Mutating a nanobody against a DUF4440 domain-containing protein

The target was a DUF4440 domain-containing protein from Staphylococcaceae.

Target sequence: MIDYEWQHLKPSNRKNKDKVLDILHPNFKEFGKSGKVFYKSDIKNMALNCDDFTINNFEVYELAEHARLCTYELVNNTRGVISNRSSVWQFYDGDWALLFHQGTEKY

Starting nanobody, numbered sequentially along the chain: QVQLVESGGGLVQAGGSLRLSCVVSGSISSSDIIGWYRQAPGKQRELVAAIYSSGRTRYVDSVKGRFTISKDNAKKTVYLQMNSLKPEDTADYFCNLWNQDLFNSDVWGQGTQVTVSS

This is the structural model for those sequences.
């Protein structure tokens, strides 16, 4: 699962965006820290940040045969901040797709 | 919709001071992080200073002790006080608003030019 998580975090993929969009479930959503909700359609129209990240403490929980919860610490080396992240992945249309993402800021 | 407007740039002699202002219009979340970036000709845009929602600040090493970022919540304004300016500080300075949401875009101002003459 960590390799799938990296697909949307890699700066080269975020610059191209097509690779990021390919791993998103059609019903993908992110709950933003501001209370905004971002859907896959919103991401199609965005210029994503291409920051440099490090993943720490990556864990995978098998919720069901076709569902995984991933939790990890994300270090943004470009911005000097750390967050805790959760991602829900669903096996969809022959591969794992990112269904849900949320982060909480660490101080 | 959030908009950022920078002011306070100009020409100054080495050793001088300038204060940049970034006025924020629209709704700001308490999770939003506001920072100053700069871009010299032919170089990549780099972080100069940021002020986080907690009030914590961060500076690039080359400006530590010379620059101070602060905010006035009542005026929705973020300041960059630049002291002991060097020719190497010459750049376009941009105000930026972002947060840690992975699938979100930064908000940028149009920038203000700072030129430090020897």
């Amino acid at each position: 699962m960590i390799d799938y998580e990296w697909q949307h975090l890699k700066p080269s993929n975020r610059k191209n965006k097509d690779k990021v969009l390919d791993i998103l479930h059609p019903n993908f959503k992110e709950f933003g820290k501001s209370g905004k909700v971002f859907y896959k359609s919103d991401i199609k129209n965005m210029a994503l940040n291409c920051d440099d990240f490090t993943i720490n403490n990556f864990e995978v929980y098998e919720l069901a045969e076709h569902a995984r919860l991933c939790t990890y610490e994300l270090v943004n080396n470009t911005r000097g901040v750390i967050s805790n992240r959760s991602s829900v992945w669903q096996f969809y249309d022959g591969d794992w797709a990112l269904l849900f993402h949320q982060g909480t800021e660490k101080y | 919709q959030v908009q950022l407007v920078e002011s306070g740039g100009g020409l100054v002699q080495a050793g001088g001071s300038l204060r940049l202002s970034c006025v924020v219009s629209g709704s700001i979340s308490s999770s939003d992080i506001i920072g100053w970036y700069r871009q010299a000709p032919g170089k990549q845009r780099e972080l100069v200073a940021a002020i986080y929602s907690s009030g914590r600040t961060r500076y690039v090493d080359s400006v530590k002790g010379r620059f101070t970022i602060s905010k006035d919540n009542a005026k929705k304004t973020v300041y960059l006080q630049m002291n002991s300016l060097k020719p190497e500080d010459t750049a376009d300075y941009f105000c930026n608003l972002w947060n840690q949401d992975l699938f979100n875009s930064d908000v940028w101002g149009q920038g203000t030019q700072v030129t430090v003459s020897s």

All structures and binding effects described here were computed, not measured in a laboratory.

The first mutant was Ser31→Asp/Asp106→Gln. Binder Ser31, in CDR1, touched target Lys33, while Asp106, in CDR3, hydrogen-bonded to target Asn49 and formed a salt bridge with Arg79. The mutant was predicted to associate far less readily than the starting design, which remained the reference. No reliable complex emerged. Removing the charge that paired with Arg79 was a plausible cause, though neither mutation was isolated.

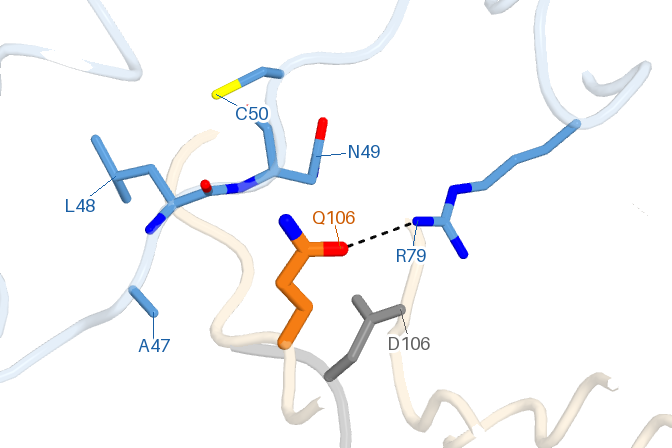
Asp106→Gln near target Asn49 and Arg79, with the old side chain gray, the new one orange and target residues blue. Each close-up shows one of several predicted models, with close polar atoms joined by dashes; the text follows the consensus of the predictions, so the two can differ.

Gln100→Ile/Asn104→Gln altered CDR3. Gln100 touched target Lys33 and Val81 and hydrogen-bonded to Glu105, whereas Asn104 only grazed the target. The pair improved predicted binding and became the reference. Ile100 kept a backbone hydrogen bond to target Arg85 and lay against Lys33 and the Gly103–Glu105 strand, while Gln104 reached Phe38. Closer packing at either site may have outweighed the lost bond to Glu105.

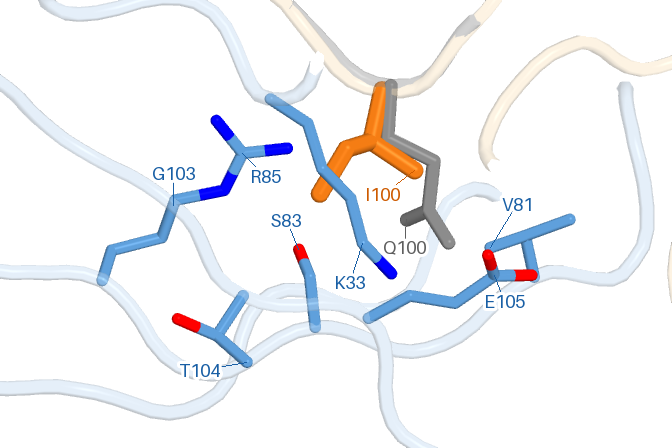
Gln100→Ile beside target Lys33, Arg85 and Gly103–Glu105.

Next came Tyr52→Arg/Asp101→Arg. Tyr52, in CDR2, bonded to the target's Arg79 backbone and touched Val81. Asp101, in CDR3, bonded to the target's Lys33 backbone and touched Gly32 and Phe38, close to the like charge of Glu30. According to the prediction, this mutant was far worse at holding the target and was discarded. With no dependable pose, there were no contacts to explain why.

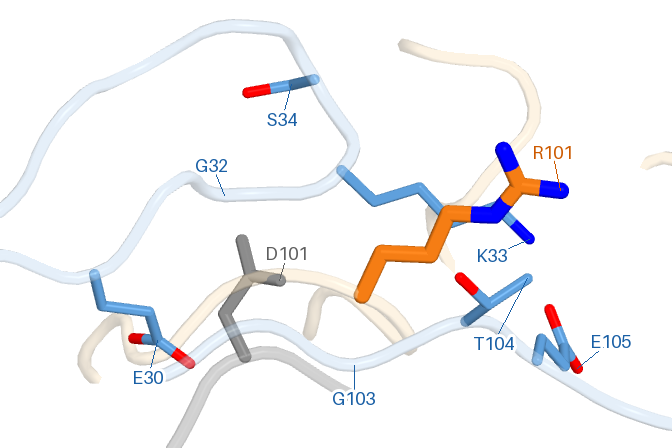
Asp101→Arg near target Glu30 and Lys33, with the mutant laid onto the earlier design's pose.

Ile100→Tyr/Ser105→Thr replaced the isoleucine lying along the target strand and a CDR3 serine bonded to the target's Ala47 backbone. Predicted affinity decreased. Thr105 kept its bond and Tyr100 added one to the target's Glu105 backbone, but binder Gln104 left Phe38. The larger side chains may have displaced the loop.

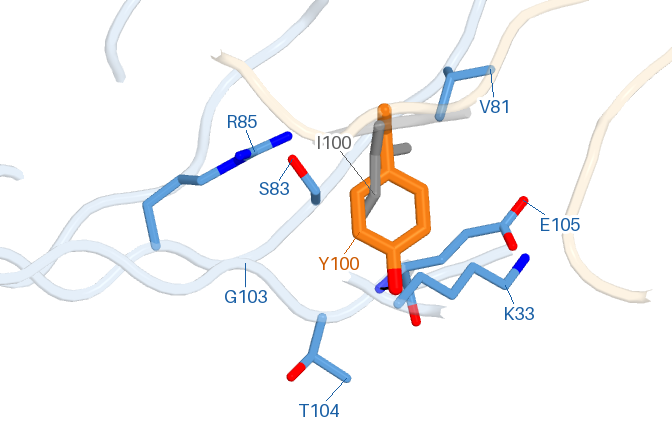
Ile100→Tyr beside target Lys33 and Gly103–Glu105.

Ser29→Asp changed a CDR1 residue resting against target Ser34. In silico, affinity was essentially unaltered, and the reference stood. Aspartate made the same contact, apparently finding no partner for its charge.

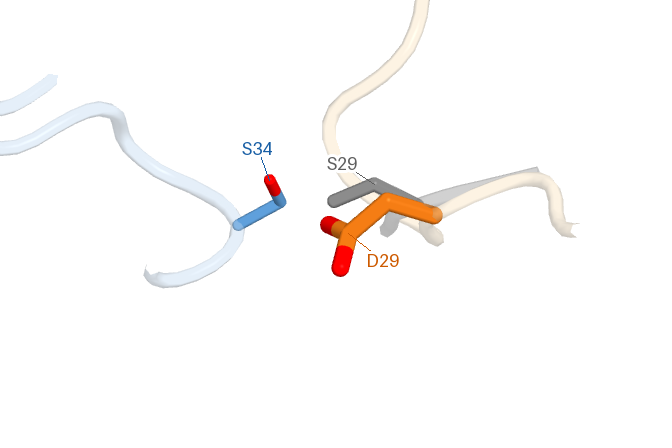
Ser29→Asp beside target Ser34.

Tyr52→Arg/Ile100→Trp replaced the tyrosine at target Arg79 and Val81 and the isoleucine along the target strand. The mutant was predicted to hold on far more loosely than the reference. Arg52 formed a salt bridge with target Glu105 and Trp100 spread onto Val81, while binder Arg58 shifted its backbone partner from Arg79 to Gly80. Despite the added contacts, tryptophan may have been too bulky.

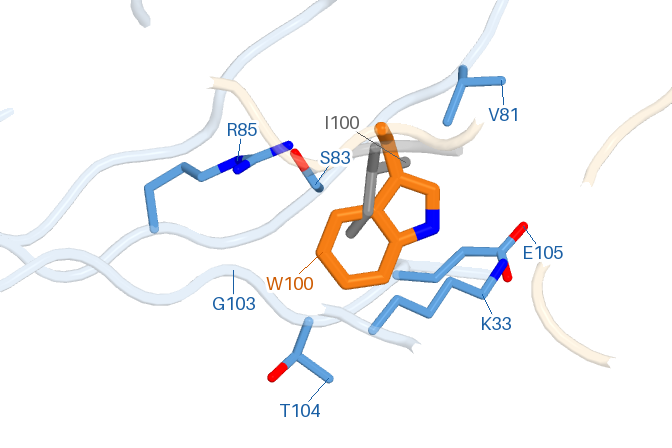
Ile100→Trp among target Lys33, Val81, Arg85 and Glu105.

In Arg56→Gln/Phe103→Val, the CDR2 arginine had bonded to the target's Gly80 backbone, and the CDR3 phenylalanine had nestled among target His8, Val20, Leu24, Phe28 and Ile43. The mutant was expected to associate less readily. Gln56 touched target Tyr107. Val103 no longer reached His8, Val20 or Leu24, and neighboring binder Leu102 lost Leu9, Phe53 and Arg85. Valine was probably too small for this largely hydrophobic pocket.

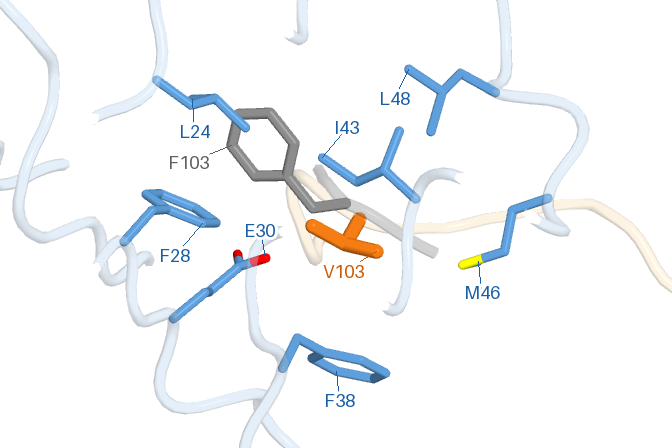
Phe103→Val among target Leu24, Phe28, Phe38 and Ile43.

Ser29→Asp/Arg58→Asn/Asp101→Arg changed the residues beside target Ser34 and Glu30, along with a CDR2 arginine that bonded to the Arg79 backbone and touched Gly80. The computed effect was to reduce binding. Asp29 formed a salt bridge with target Lys36 and Arg101 lay against Glu30, but Asn58 scarcely reached the target and binder Gln104 left Phe38. Those losses may have outweighed the better charge matching.

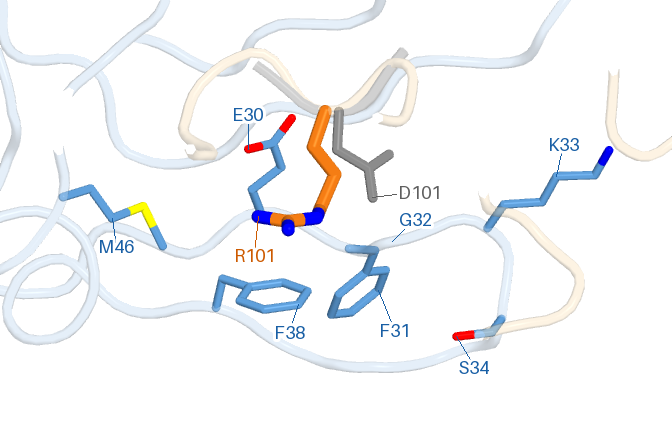
Asp101→Arg near target Glu30, Gly32 and Phe38.

Asp32→His/Trp98→Tyr/Gln104→Pro combined a CDR1 position lacking steady contacts with CDR3 positions touching target Arg79 and Val81 (Trp98) and Phe38 (Gln104). The prediction made this binder worse at holding the target. His32 remained unengaged, Tyr98 bonded to target Asn76 but lost Val81, and Pro104 kept Phe38. Binder Phe103 withdrew from His8, Val20 and Leu24, perhaps because the adjacent proline constrained the loop.

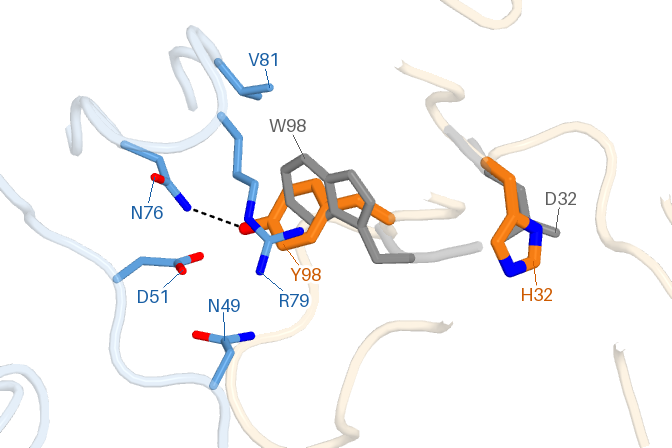
Trp98→Tyr and Asp32→His, with target Asn76, Arg79 and Val81.

Arg58→Asn/Trp98→Tyr/Leu102→Phe altered both the arginine and the tryptophan at target Arg79, plus a CDR3 leucine enclosed by target Leu9, Phe53, Leu74, Arg85 and His101. Modelled affinity fell. Asn58 only brushed the target, and Tyr98 again bonded to Asn76. Phe102 gained His8 but lost Phe53, while binder Phe103 lost His8 and Leu24, suggesting that the adjacent rings competed for room.

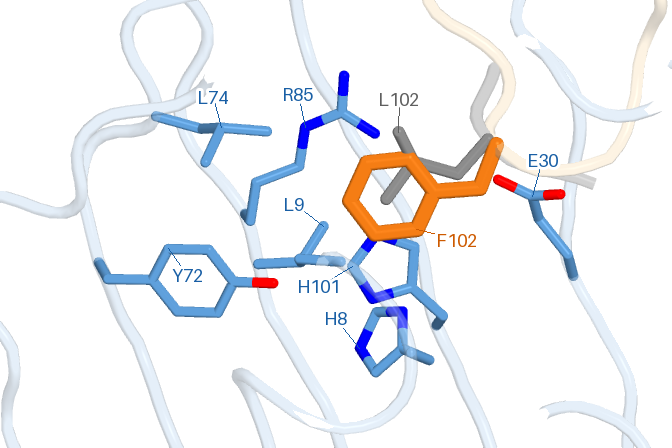
Leu102→Phe among target His8, Leu9, Leu74 and Arg85.

Ser29→Leu revisited the serine beside target Ser34. In silico, it left affinity about the same and was not kept. Leucine made no lasting contact, so the serine's contact probably contributed little.

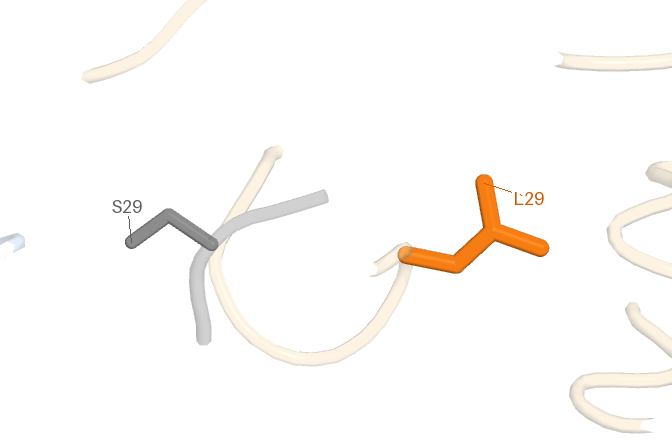
Ser29→Leu, with the old binder laid onto the new pose and no target residue close enough to draw.

Ser29→Asp/Tyr52→Arg/Arg58→Asn replaced the serine at target Ser34 and both CDR2 residues bonded to the Arg79 backbone. This mutant was predicted to hold on more tightly and became the reference. Asp29 still touched Ser34, Arg52 formed a salt bridge with target Glu105, and Asn58 kept the backbone bond. Framework residues Tyr37 and Leu47 settled against target Arg79. Arg52 had fared badly in mutants retaining Arg58, so it may have needed a smaller, uncharged neighbor.

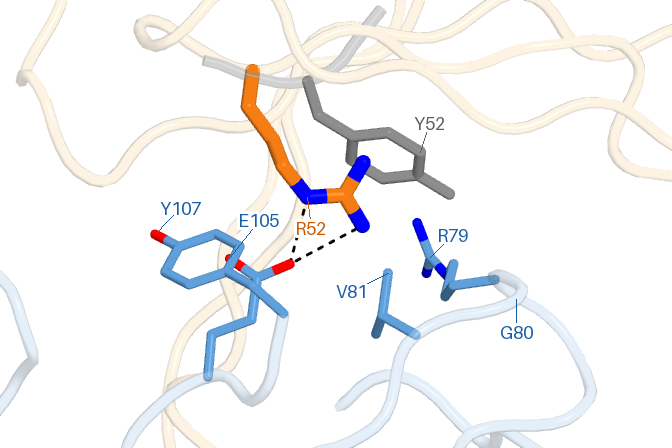
Tyr52→Arg near target Arg79, Val81 and Glu105.

Arg52→Trp removed the salt-bridge partner of target Glu105. The mutant was expected to associate about as readily as the reference, which was retained. Trp52 hydrogen-bonded to Glu105 and touched Val81, although binder Asn58 lost its bond. A neutral donor with a broad surface could apparently substitute for the charge.

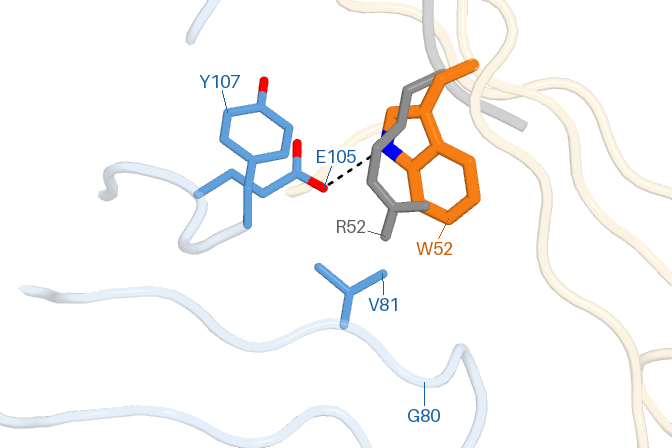
Arg52→Trp beside target Val81 and Glu105.

Ser105→Glu/Asp106→Tyr changed the CDR3 residues bonded to target Ala47, Asn49 and Arg79. Its effect was to reduce predicted binding. The new glutamate touched target Met46, and Tyr106 lay against Asn49 and made a backbone bond with Ala47. The salt bridge to Arg79 was gone, a likely cost that a new one between binder Asp32 and target Lys33 did not appear to offset.

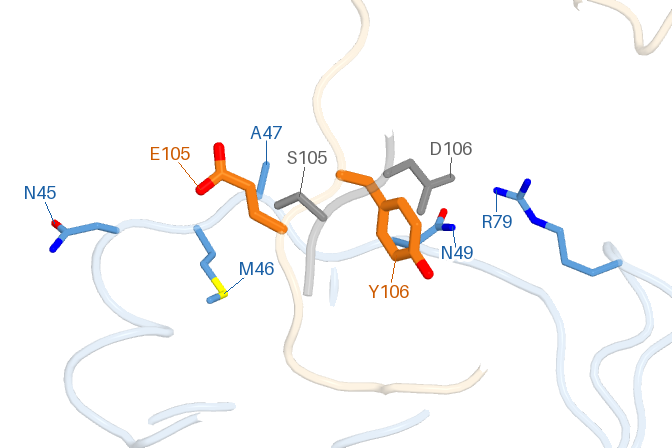
Asp106→Tyr and Ser105→Glu near target Met46, Ala47, Asn49 and Arg79.

Trp98→His shrank the ring covering target Arg79 and Val81. According to the prediction, the binder became worse at holding the target. His98 hydrogen-bonded to Arg79 but lost Val81, and binder Tyr37 and Asn58 lost their bonds to Arg79. Since both Tyr98 mutants had also declined, the site probably suited tryptophan's broad face better than an added hydrogen bond.

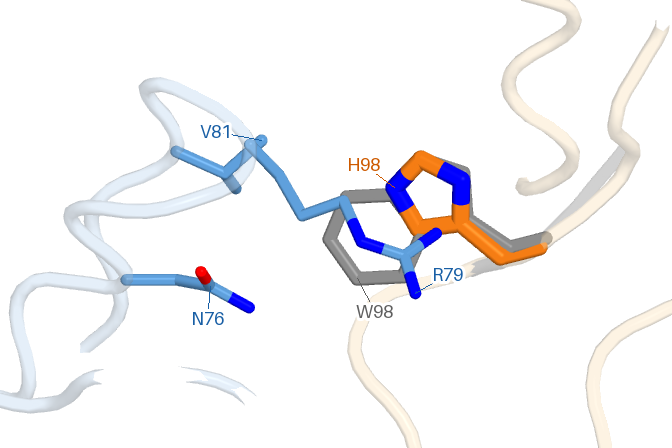
Trp98→His near target Asn76, Arg79 and Val81.

Arg52→Val/Ile100→Leu replaced the arginine paired with target Glu105 and the isoleucine along the same strand. Predicted affinity dropped sharply. Val52 touched Glu105 but could not bond to it, while Leu100 gained Val81 and left Lys33, Gly103 and Thr104. Both the missing polar partner and the altered branching may have mattered.

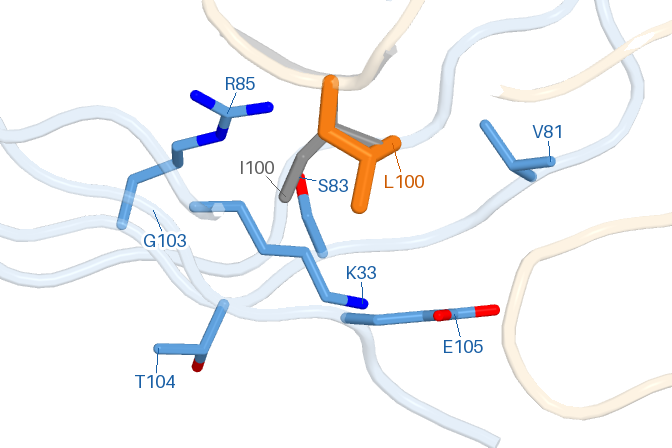
Ile100→Leu near target Val81 and Gly103–Glu105.

Asp101→Arg was then made alone, replacing the aspartate that bonded to the target's Lys33 backbone and sat near Glu30. In silico, it raised affinity, giving a new reference. Arg101 lay against target Glu30, Gly32 and Phe38, and binder Asp29 gained a hydrogen bond to Ser34 and a salt bridge with Lys36. Relief of charge repulsion probably helped, but the benefit depended on context. The earlier, poorer Arg101 mutants had lacked either Arg52 or the Asp29/Asn58 pair.

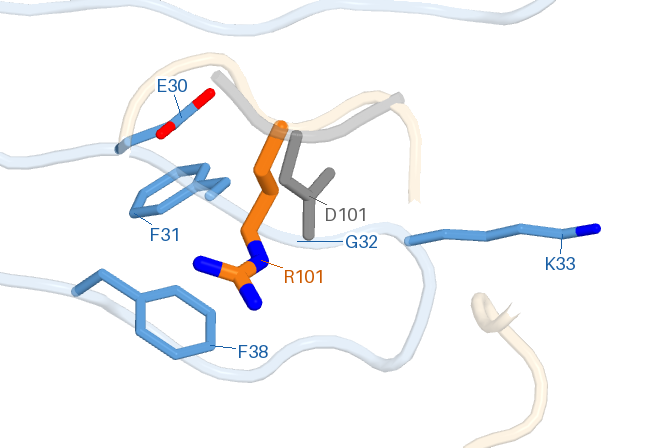
Asp101→Arg beside target Glu30, Gly32 and Phe38.

Arg56→Ser/Arg101→Phe/Phe103→Ile changed residues touching target Tyr107, Glu30 and the hydrophobic pocket, respectively. The mutant was predicted to hold on far more loosely. Ser56 kept Tyr107 and Phe101 reached target Lys36, which lost its salt bridge with binder Asp29. Like valine before it, Ile103 failed to reach His8, Val20 and Leu24, and binder Leu102 lost Leu9 and Phe53. An underfilled pocket was again a likely contributor.

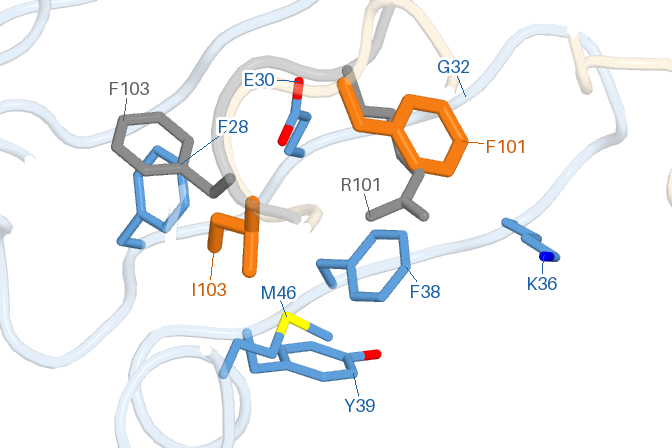
Phe103→Ile and Arg101→Phe near target Phe28, Glu30, Lys36 and Phe38.

The best design was therefore the reference that Asp101→Arg had produced, carrying Ser29→Asp/Tyr52→Arg/Arg58→Asn/Gln100→Ile/Asp101→Arg/Asn104→Gln. It was predicted to bind far better than the start, with a confidently modelled interface.

Final sequence: QVQLVESGGGLVQAGGSLRLSCVVSGSIDSSDIIGWYRQAPGKQRELVAAIRSSGRTNYVDSVKGRFTISKDNAKKTVYLQMNSLKPEDTADYFCNLWNIRLFQSDVWGQGTQVTVSS

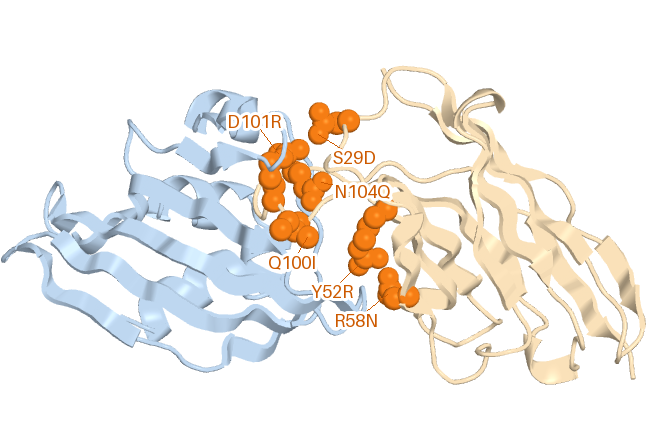
The final complex, with the target pale blue, the binder pale orange and side chains that differ from the start as orange spheres.

The predictions favored a binder anchored by CDR3, with Leu102 against target Leu9 and Phe53, aromatic Phe103 filling the neighboring pocket, and Ile100 along the Gly103–Glu105 strand. Around target Arg79 they favored the broad ring of Trp98, the negative charge of Asp106 and a compact Asn58. Target Glu105 was best matched by a long hydrogen-bond donor at binder position 52, either arginine or tryptophan. Arg101 suited target Glu30 once Asp29, Arg52 and Asn58 were in place, while position 29 by itself was tolerant.

The changes to avoid were smaller rings at binder position 98, aromatics at 100 or 102, small aliphatic residues at 103 and loss of the acid at 106. Apart from Trp98→His, these were tested only alongside other mutations, so their individual costs remained inferences.